Stepwise Sequence Changes in a Nanobody Against a Rieske Domain-Containing Protein

The target is a Rieske domain-containing protein from Candidatus Marsarchaeota.

Target sequence: MQALNEFTPLCKVSEVPKNGIKAFRINGRHYVVVEHAGKYECLDGLCPHAQGLLAFGQVFKNYLYCSYHQAVFDLDSGKPLPGSPTDQALKKYEAKVVGDTIYAKIPR

Starting nanobody, numbered sequentially from its first residue: EVQLVESGGGLVQAGGSLRLFCAASGFTVSGYEMAWLRQAPGKRREWVALIQSSGKTVYADSVKDRFTISRDNAKNTVSLQMNSLKPEDTAIYFCARLSVAAGLLWGQGTQVTVSS

Modelled complex:
């Protein structure tokens, strides 16, 4: 079993707004950490449709809204609601909180 | 045919109140999560309020304690009571139905203009 050595430290839990988004750029790739209902999740930072930055989106309940093309994603599955301008799911990365720090398994 | 039609928008002075209505046809509003979003000129559409099928409500911080989302099952409508209005509340307000199964449905929007 792998410990934290496959995980990248992203930020402190205090740095992610309640029902909010914190964006990262790591090795030229965009990622976000979102908080909802006490859960922290790591996702690709680009909306699959038109490559819009999810950093400018909005978290509301368990939904992530991408304002560029009005896509709504279910954060639990990563899938867009039917009728969104995309059918491509968000890529989610395994994430965990150890102490006060959020870690994720993101590509190097 | 499923539709959402918003009404009740208009011009109101700052500090005033306005009530928006969202009439649904082709489905029953109580079976879904229903929401209000808004879009100010030159800005991105933003989340305002949501009512779950259970009746539980969620609000954006910017409107909390001023706006109330509610549902009238007999009329098959969702409404947004807006009190203590500010110029920054000026926007087109959109009603939406949200469902993982049935999908996302938008209304056409209704304009709210708050003058100082």
């Amino acid at each position: 079993m792998q410990a934290l050595n496959e995980f990248t430290p992203l930020c402190k839990v205090s740095e992610v707004p309640k029902n909010g988004i914190k964006a990262f750029r790591i090795n030229g790739r965009h990622y976000v950490v979102v908080e909802h209902a006490g859960k922290y999740e790591c996702l690709d930072g680009l909306c699959p449709h038109a490559q819009g930055l999810l950093a400018f989106g909005q978290v509301f309940k368990n939904y992530l809204y991408c304002s560029y093309h009005q896509a709504v994603f279910d954060l639990d599955s990563g899938k867009p609601l039917p009728g969104s301008p995309t059918d491509q799911a968000l890529k989610k990365y395994e994430a965990k909180v150890v102490g006060d720090t959020i870690y994720a398994k993101i590509p190097r | 045919e499923v539709q959402l039609v918003e009404s009740g928008g208009g011009l109101v002075q700052a500090g005033g109140s306005l009530r928006l209505f969202c009439a649904a046809s082709g489905f029953t509003v109580s079976g879904y999560e229903m929401a209000w979003l808004r879009q100010a000129p030159g800005k991105r559409r933003e989340w305002v309020a949501l009512i779950q099928s259970s009746g539980k409500t969620v609000y954006a911080d910017s409107v909390k304690d001023r706006f109330t989302i509610s549902r009238d099952n007999a009329k098959n409508t969702v409404s947004l009571q807006m009190n203590s209005l500010k110029p920054e509340d000026t926007a087109i307000y959109f009603c939406a139905r949200l469902s993982v199964a049935a999908g996302l449905l938008w209304g056409q929007g209704t304009q709210v203009t708050v003058s100082s």

Every structure, gain, loss and neutral effect described here is a computational estimate, not a laboratory measurement, and whether any of these designs really binds is unknown.

The first round tested Gly31 to Ser in CDR1 of the binder. Gly31 made no steady contact with the target in the starting model. The predicted effect was neutral, so the starting design remained the running best. Ser31 made no steady contact either, which probably explains why a small added hydroxyl changed so little.

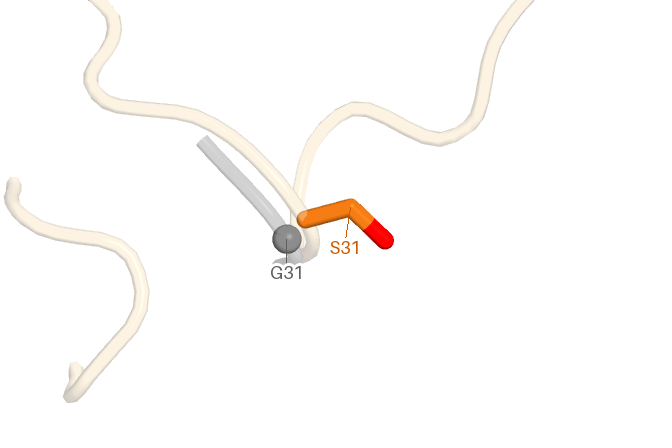
Close-up of Gly31 to Ser, with the old side chain in gray and the new one in orange; target residues, blue in these close-ups, are all too far away to be drawn. Only one of the repeated predictions is pictured each time, with dashes for its possible hydrogen bonds; the discussion ignores those that don't recur across predictions.

The second round combined two swaps, Gln52 to Glu in CDR2 and Val100 to Ile in CDR3. Gln52 lay against the target's Lys61, and Val100 lay against the target's Asp74. The pair was favored by the calculation, a plain gain, and both swaps were carried into the new running best. Glu52 kept its place against Lys61 and added a salt bridge to it, while Ile100 stayed on Asp74 and also reached Leu81. Opposite charge at one position and a larger nonpolar side chain at the other may both have contributed, but they were not tested apart.

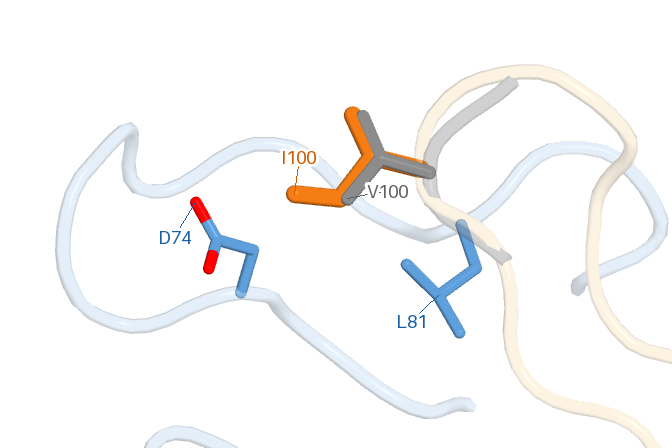
Close-up of Val100 to Ile, with the target's Asp74 and Leu81.

The third round changed two neighbors in CDR3, Ile100 to Gln and Ala101 to Gly. In the running best, Ile100 packed against the target's Asp74 and Leu81, and Ala101 made only marginal contact with Pro82. The pair was expected to hurt badly, and the running best was kept. The model no longer placed the binder reliably, so no new contacts can be described. Replacing a nonpolar side chain with a polar one may have weakened the packing, though the share of each swap is unknown.

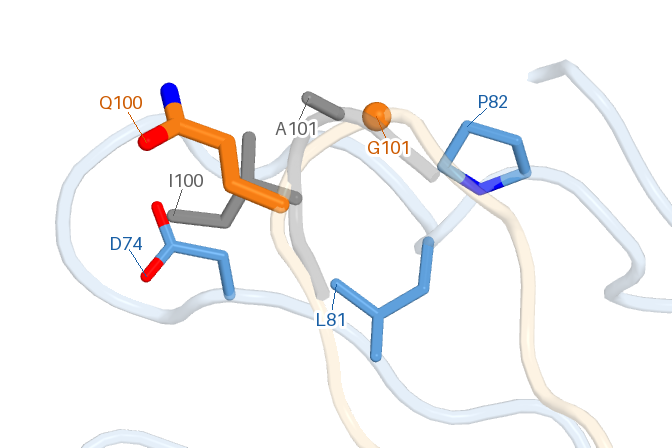
Close-up of Ile100 to Gln and Ala101 to Gly, laid onto the earlier design's pose, with the target's Asp74, Leu81 and Pro82.

The fourth round paired Leu50 to Tyr in CDR2 with Ala101 to Gly in CDR3. Leu50 packed against the target's Phe60, Lys61 and Tyr63, and Ala101 again sat at the edge of Pro82. The calculation strongly disfavored the pair, and neither swap was retained. Once more the predicted placement was too uncertain to read contacts from. The larger, partly polar Tyr may have fitted poorly where Leu had been, but Ala101 to Gly was also present and could have caused some or all of the loss.

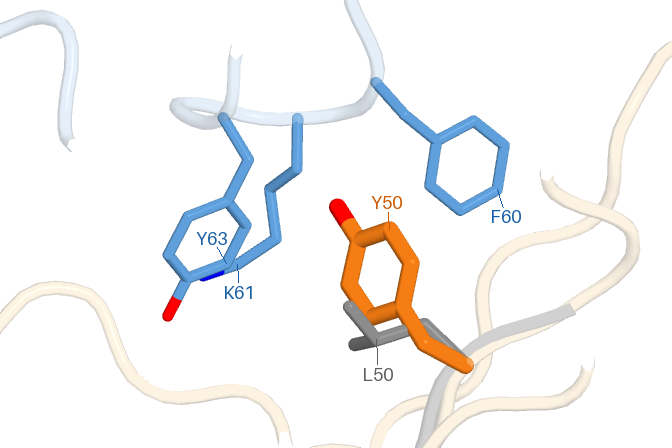
Close-up of Leu50 to Tyr, laid onto the earlier design's pose, with the target's Phe60, Lys61 and Tyr63.

The fifth round tested Gly103 to Val, a single swap in CDR3. Gly103 had only slight contact with the target's Leu81 and Pro82. The result was a large predicted loss, and Gly103 stayed in the running best. No dependable arrangement of the two proteins came out of the model. The likeliest reason is bulk: Val adds a branched side chain where Gly had none, close to the target's surface.

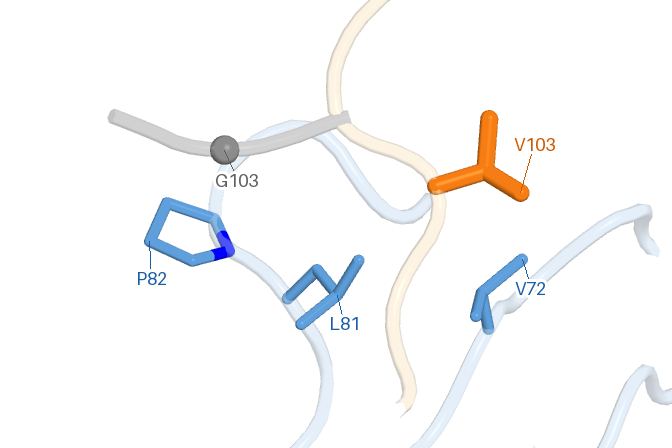
Close-up of Gly103 to Val, laid onto the earlier design's pose, with the target's Val72, Leu81 and Pro82.

The sixth round tested Glu33 to Asn in CDR1. Glu33 formed a salt bridge with the target's Lys61, and it both hydrogen-bonded to and packed against Tyr63. The swap was expected to hurt, by a plain margin, and Glu33 was kept. Asn33 retained the hydrogen bond to Tyr63 but lost the salt bridge and the packing. Nearby, Arg44 moved its packing from the target's Phe56 to Tyr68, Arg45 exchanged packing on Tyr65 for a hydrogen bond from its own backbone, and Trp106 gained packing on Gln70. The loss of negative charge opposite Lys61 is the simplest explanation.

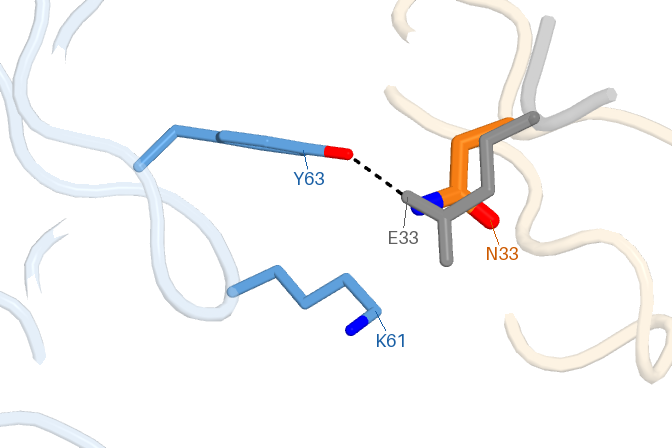
Close-up of Glu33 to Asn, with the target's Lys61 and Tyr63.

The seventh round combined Glu33 to Ala in CDR1 with Leu50 to Ile in CDR2. Glu33 held the contacts with Lys61 and Tyr63 just described, and Leu50 packed against Phe60, Lys61 and Tyr63 of the target. The predicted effect was strongly negative, leaving the running best unchanged. The model gave no trustworthy placement for this variant. Ala cannot supply the charge that Glu offered to Lys61, which may account for part of the loss; the effect of Ile50 cannot be separated from it.

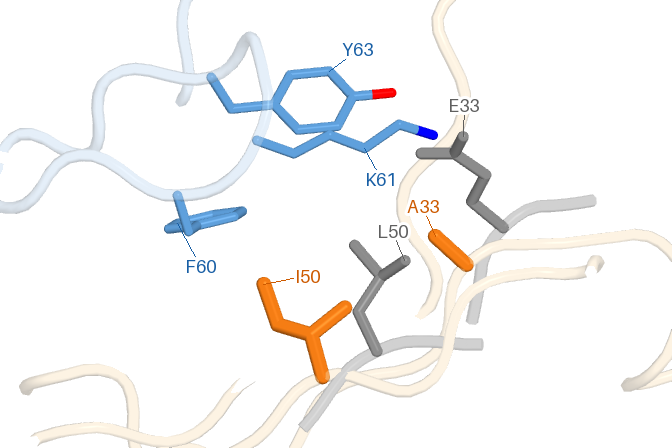
Close-up of Leu50 to Ile and Glu33 to Ala, with the target's Phe60, Lys61 and Tyr63.

The eighth round joined Glu52 to Tyr in CDR2 with Leu98 to Ala in CDR3. Glu52 packed on the target's Lys61 and formed a salt bridge with it, and Leu98 packed against Tyr63 and Leu81. The pair brought a large predicted loss and was dropped. Its docked position could not be predicted with confidence. One swap removed a negative charge facing Lys61 and the other trimmed a nonpolar side chain, so either or both could be responsible.

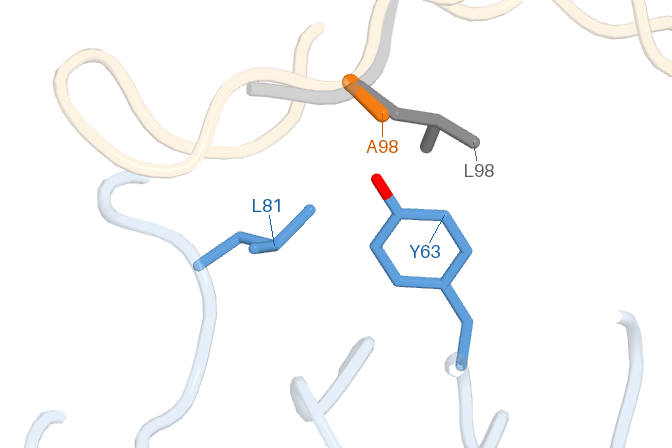
Close-up of Leu98 to Ala, laid onto the earlier design's pose, with the target's Tyr63 and Leu81.

The ninth round combined Glu33 to Asp in CDR1 with Ser54 to Gly in CDR2. Glu33 made its salt bridge with the target's Lys61 and its hydrogen bond and packing with Tyr63, while Ser54 had no steady contact. The pair was a plain predicted gain, and both swaps entered the running best. Asp33 kept all of those interactions and also packed against Lys61. Arg44, Arg45 and Trp106 shifted as they had with Asn33, so those shifts alone do not set the outcome; Trp47 also lost its packing on Tyr63. A shorter side chain that keeps its charge seems to suit this spot, but Gly54 may have contributed too.

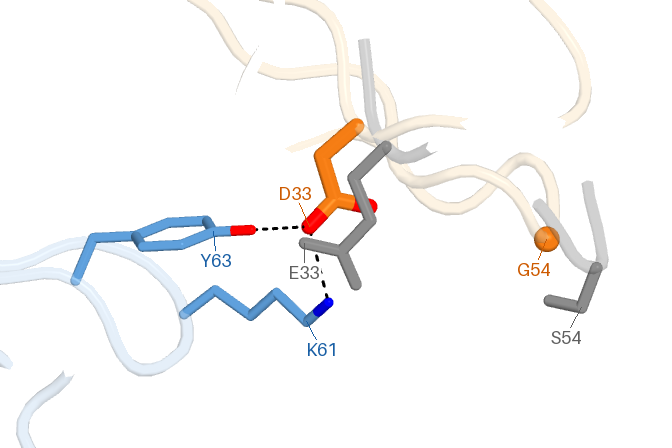
Close-up of Glu33 to Asp and Ser54 to Gly, with the target's Lys61 and Tyr63.

The tenth round returned to Gly31 to Ser, now in the updated background. Gly31 still made no steady contact with the target. The calculation again found no meaningful difference, and Gly31 was kept. Ser31 also stayed clear of the target, consistent with a position that matters little to the modelled interface.

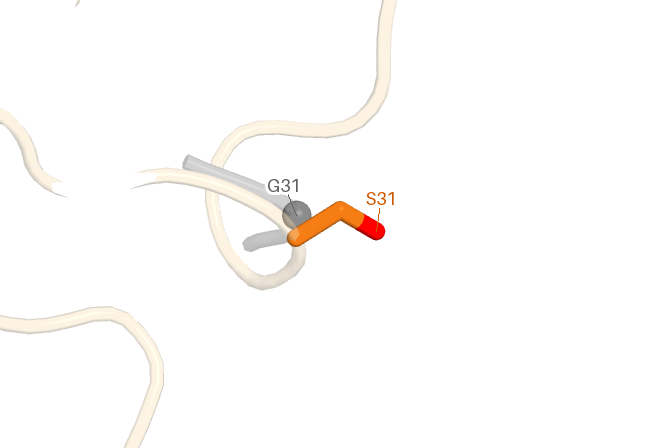
Close-up of Gly31 to Ser in the updated design, with no target residue near enough to be drawn.

The eleventh round paired Asp33 to Ser in CDR1 with Leu98 to Phe in CDR3. Asp33 carried the salt bridge to the target's Lys61 and the hydrogen bond to Tyr63, and packed on both. Leu98 packed against Phe60, Tyr63 and Leu81. Together the swaps were expected to hurt severely, and the running best stood. No reliable pose was available for comparison. Ser33 lacks the charge that paired with Lys61, a probable contributor, while the larger Phe98 may have added a problem of its own.

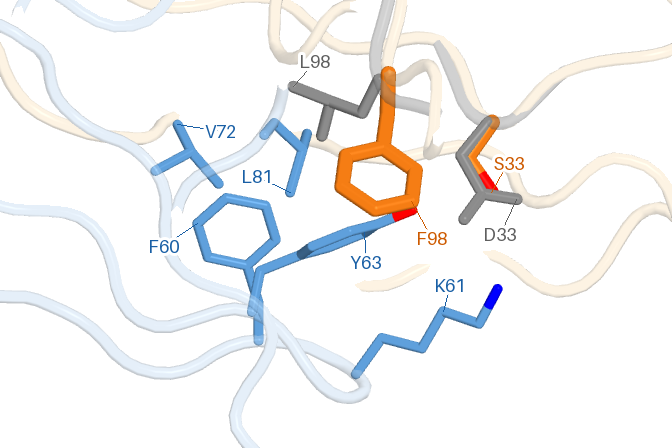
Close-up of Leu98 to Phe and Asp33 to Ser, laid onto the earlier design's pose, with the target's Phe60, Lys61, Tyr63, Val72 and Leu81.

The twelfth round tested Ser99 to Arg in CDR3. Ser99 had faint contact with the target's Tyr63, Leu81 and Pro82. The swap was strongly disfavored by the calculation, and Ser99 was retained. Here the model did yield contacts: Arg99 still only skimmed Tyr63 and Leu81, and Leu98 gained packing on Val72. These small changes do not explain so large a loss, although the much greater size of Arg may be hard to accommodate.

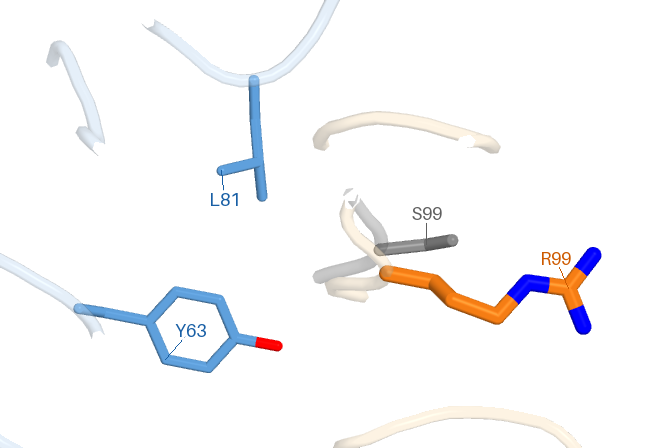
Close-up of Ser99 to Arg, with the target's Tyr63 and Leu81.

The thirteenth round tested Val58 to Ser in CDR2. Val58 had packed on the target's Phe60 in the starting model but had no steady contact in the running best. The swap was a plain predicted gain, and Ser58 was carried forward. Ser58 made no steady contact either. The modelled contacts therefore do not explain the improvement.

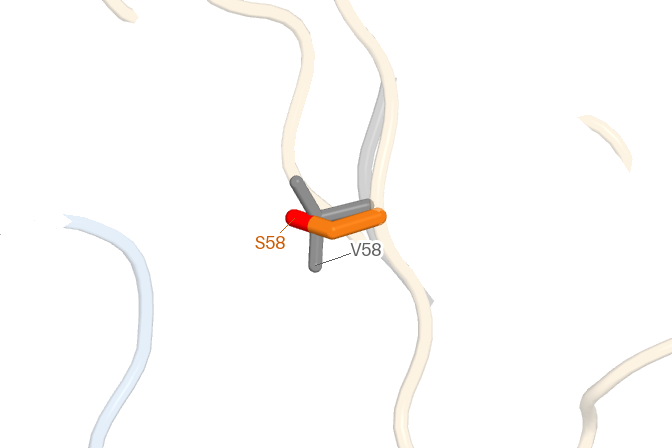
Close-up of Val58 to Ser, with no target residue near enough to be drawn.

The fourteenth round tested Leu50 to Phe in CDR2, this time alone. In the running best, Leu50 packed against the target's Phe60. The predicted effect was negative, a plain loss, and Leu50 stayed. Yet Phe50 packed on Phe60, Lys61 and Tyr63, and Leu98 gained packing on Val72. More contact did not mean a better design here; the bulkier aromatic ring may have carried a cost in fit that the contacts do not show.

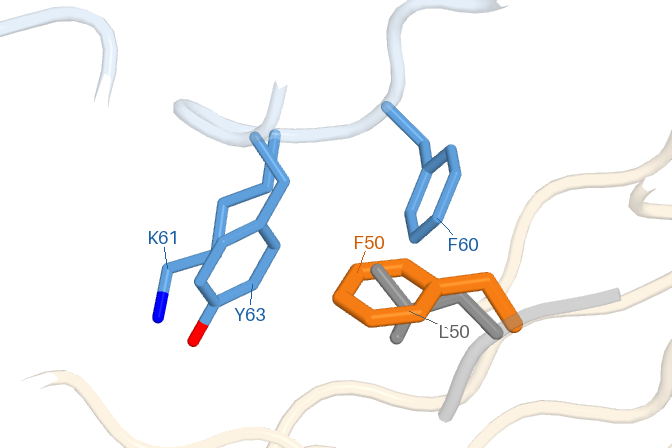
Close-up of Leu50 to Phe, with the target's Phe60, Lys61 and Tyr63.

The fifteenth round combined Asp33 to Gly in CDR1 with Ser99 to Thr in CDR3. Asp33 held the charged and hydrogen-bonded contacts with Lys61 and Tyr63, and Ser99 lay at the margin of Tyr63, Leu81 and Pro82. A large predicted loss followed, and both original residues were kept. The binder's position became uncertain in the model. Gly33 removes the whole charged side chain, a likely factor, but the part played by the slightly larger Thr99 cannot be isolated.

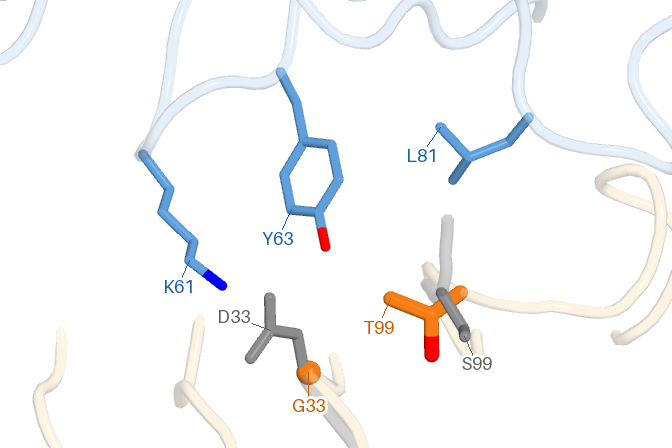
Close-up of Ser99 to Thr and Asp33 to Gly, laid onto the earlier design's pose, with the target's Lys61, Tyr63 and Leu81.

The sixteenth round tested Leu104 to Ile in CDR3. Leu104 packed against the target's Val72 and Leu81, and its backbone hydrogen-bonded with the backbone of Pro82. The calculation put the swap level with the running best, which was left as it was. Ile104 preserved all of these contacts, although Leu98 lost its packing on Leu81. The similar size and nonpolar character of Leu and Ile probably explain the neutral result.

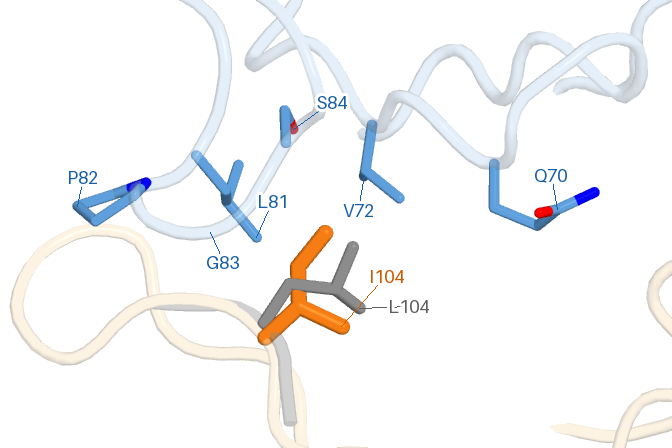
Close-up of Leu104 to Ile, with the target's Gln70, Val72, Leu81, Pro82, Gly83 and Ser84.

The seventeenth round tested Ser99 to Gln in CDR3. Ser99 had the same light contact with Tyr63, Leu81 and Pro82 of the target. The swap was expected to hurt greatly, and Ser99 remained. The model could not settle on a placement. Gln is uncharged, so the charge of Arg cannot be the only problem at this position; greater size is a reason that fits both.

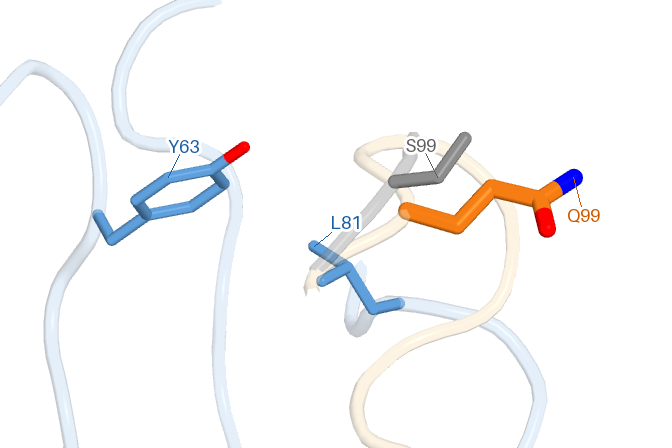
Close-up of Ser99 to Gln, laid onto the earlier design's pose, with the target's Tyr63 and Leu81.

The eighteenth round combined Ile100 to Asp and Leu104 to Ala, both in CDR3. Ile100 packed on the target's Asp74, while Leu104 packed on Val72 and Leu81 and shared the backbone hydrogen bond with Pro82. The pair was heavily disfavored, and the running best was unchanged. No firm binding arrangement was predicted. Asp100 would bring a negative charge near the target's own Asp74, and Ala104 offers less nonpolar surface; either could have contributed.

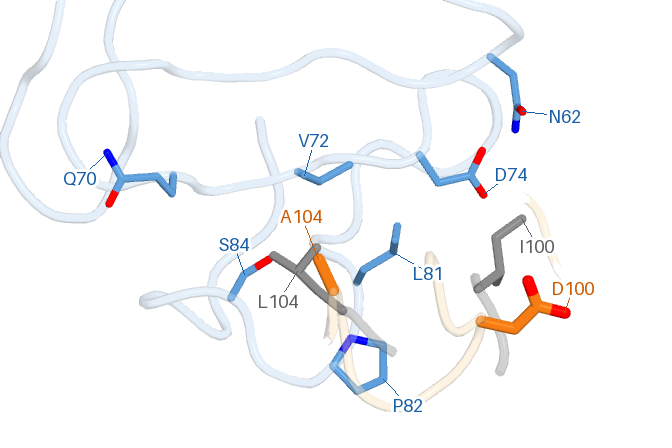
Close-up of Leu104 to Ala and Ile100 to Asp, laid onto the earlier design's pose, with the target's Asn62, Gln70, Val72, Asp74, Leu81, Pro82 and Ser84.

The nineteenth round paired Ser99 to Asp with Leu104 to Thr, again in CDR3. Ser99 made its slight contacts with Tyr63, Leu81 and Pro82, and Leu104 held its packing and backbone hydrogen bond as before. The predicted effect was strongly negative, and neither swap was adopted. The pose was lost to uncertainty. Thr104 is more polar than Leu, which may have weakened packing on Val72 and Leu81, but Asp99 could equally have been at fault.

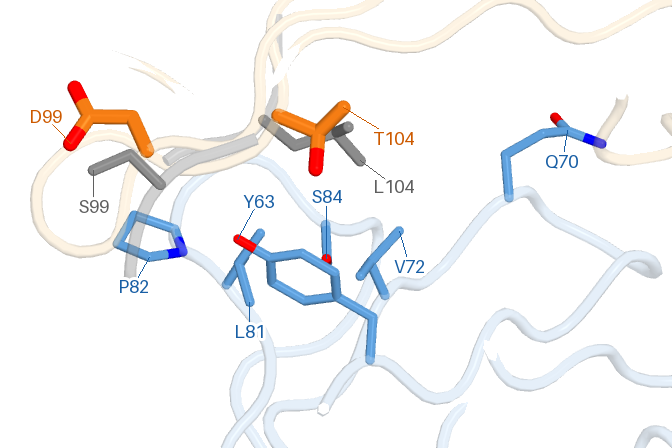
Close-up of Leu104 to Thr and Ser99 to Asp, laid onto the earlier design's pose, with the target's Tyr63, Gln70, Val72, Leu81, Pro82 and Ser84.

The best design overall was therefore the one reached with Val58 to Ser. It differs from the start by Glu33 to Asp, Gln52 to Glu, Ser54 to Gly, Val58 to Ser and Val100 to Ile, and its predicted gain over the start is large.

Final design: EVQLVESGGGLVQAGGSLRLFCAASGFTVSGYDMAWLRQAPGKRREWVALIESGGKTSYADSVKDRFTISRDNAKNTVSLQMNSLKPEDTAIYFCARLSIAAGLLWGQGTQVTVSS

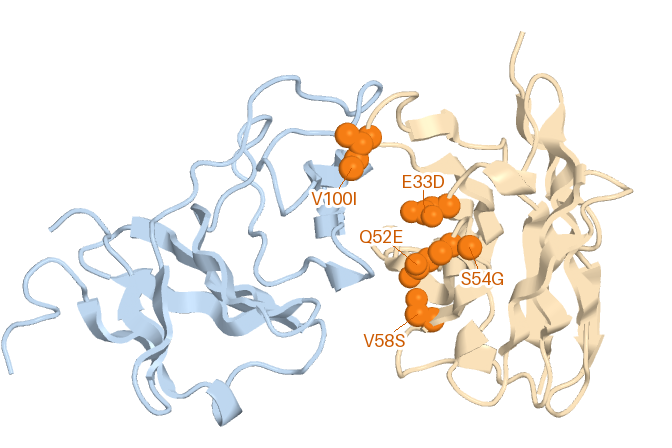
The whole final complex, with the target in pale blue, the binder in pale orange, and the side chains that differ from the start shown as orange spheres.

Taken together, the predictions favor a binder that meets the target's Lys61 with negative charge and its nonpolar patches with well-sized aliphatic side chains. Position 33 is the clearest charged site: Glu and Asp both served, Asn alone was worse, and Ala, Ser and Gly appeared only in pairs that fared far worse. Glu52 also suits Lys61, though its benefit was never separated from Ile100, and the final model shows it packing there without the salt bridge.

In CDR3, position 98 appears to want Leu, which packs on Phe60, Tyr63 and Leu81, although Ala and Phe were tried only alongside other swaps. Position 100 favors a nonpolar side chain such as Ile beside Asp74; Gln and Asp did badly, but always in company. Position 104 accepts Leu or Ile against Val72 and Leu81, while Ala and Thr remain doubtful. Position 50 favors Leu over Phe, even though Phe touched more of the target.

Bulk is best avoided at Gly103 and Ser99, where Val and either Arg or Gln, respectively, brought large predicted losses as single swaps. Gly31 can become Ser without predicted benefit. Ser58 is favored for reasons the contacts do not reveal, and the value of Gly54 remains tied to Asp33. The framework residues Arg44, Arg45, Trp47 and Trp106 were never varied; they complete the modelled interface around Gln58, Phe60, Tyr65, Ser67, Tyr68 and Gln70, so keeping them is the cautious choice.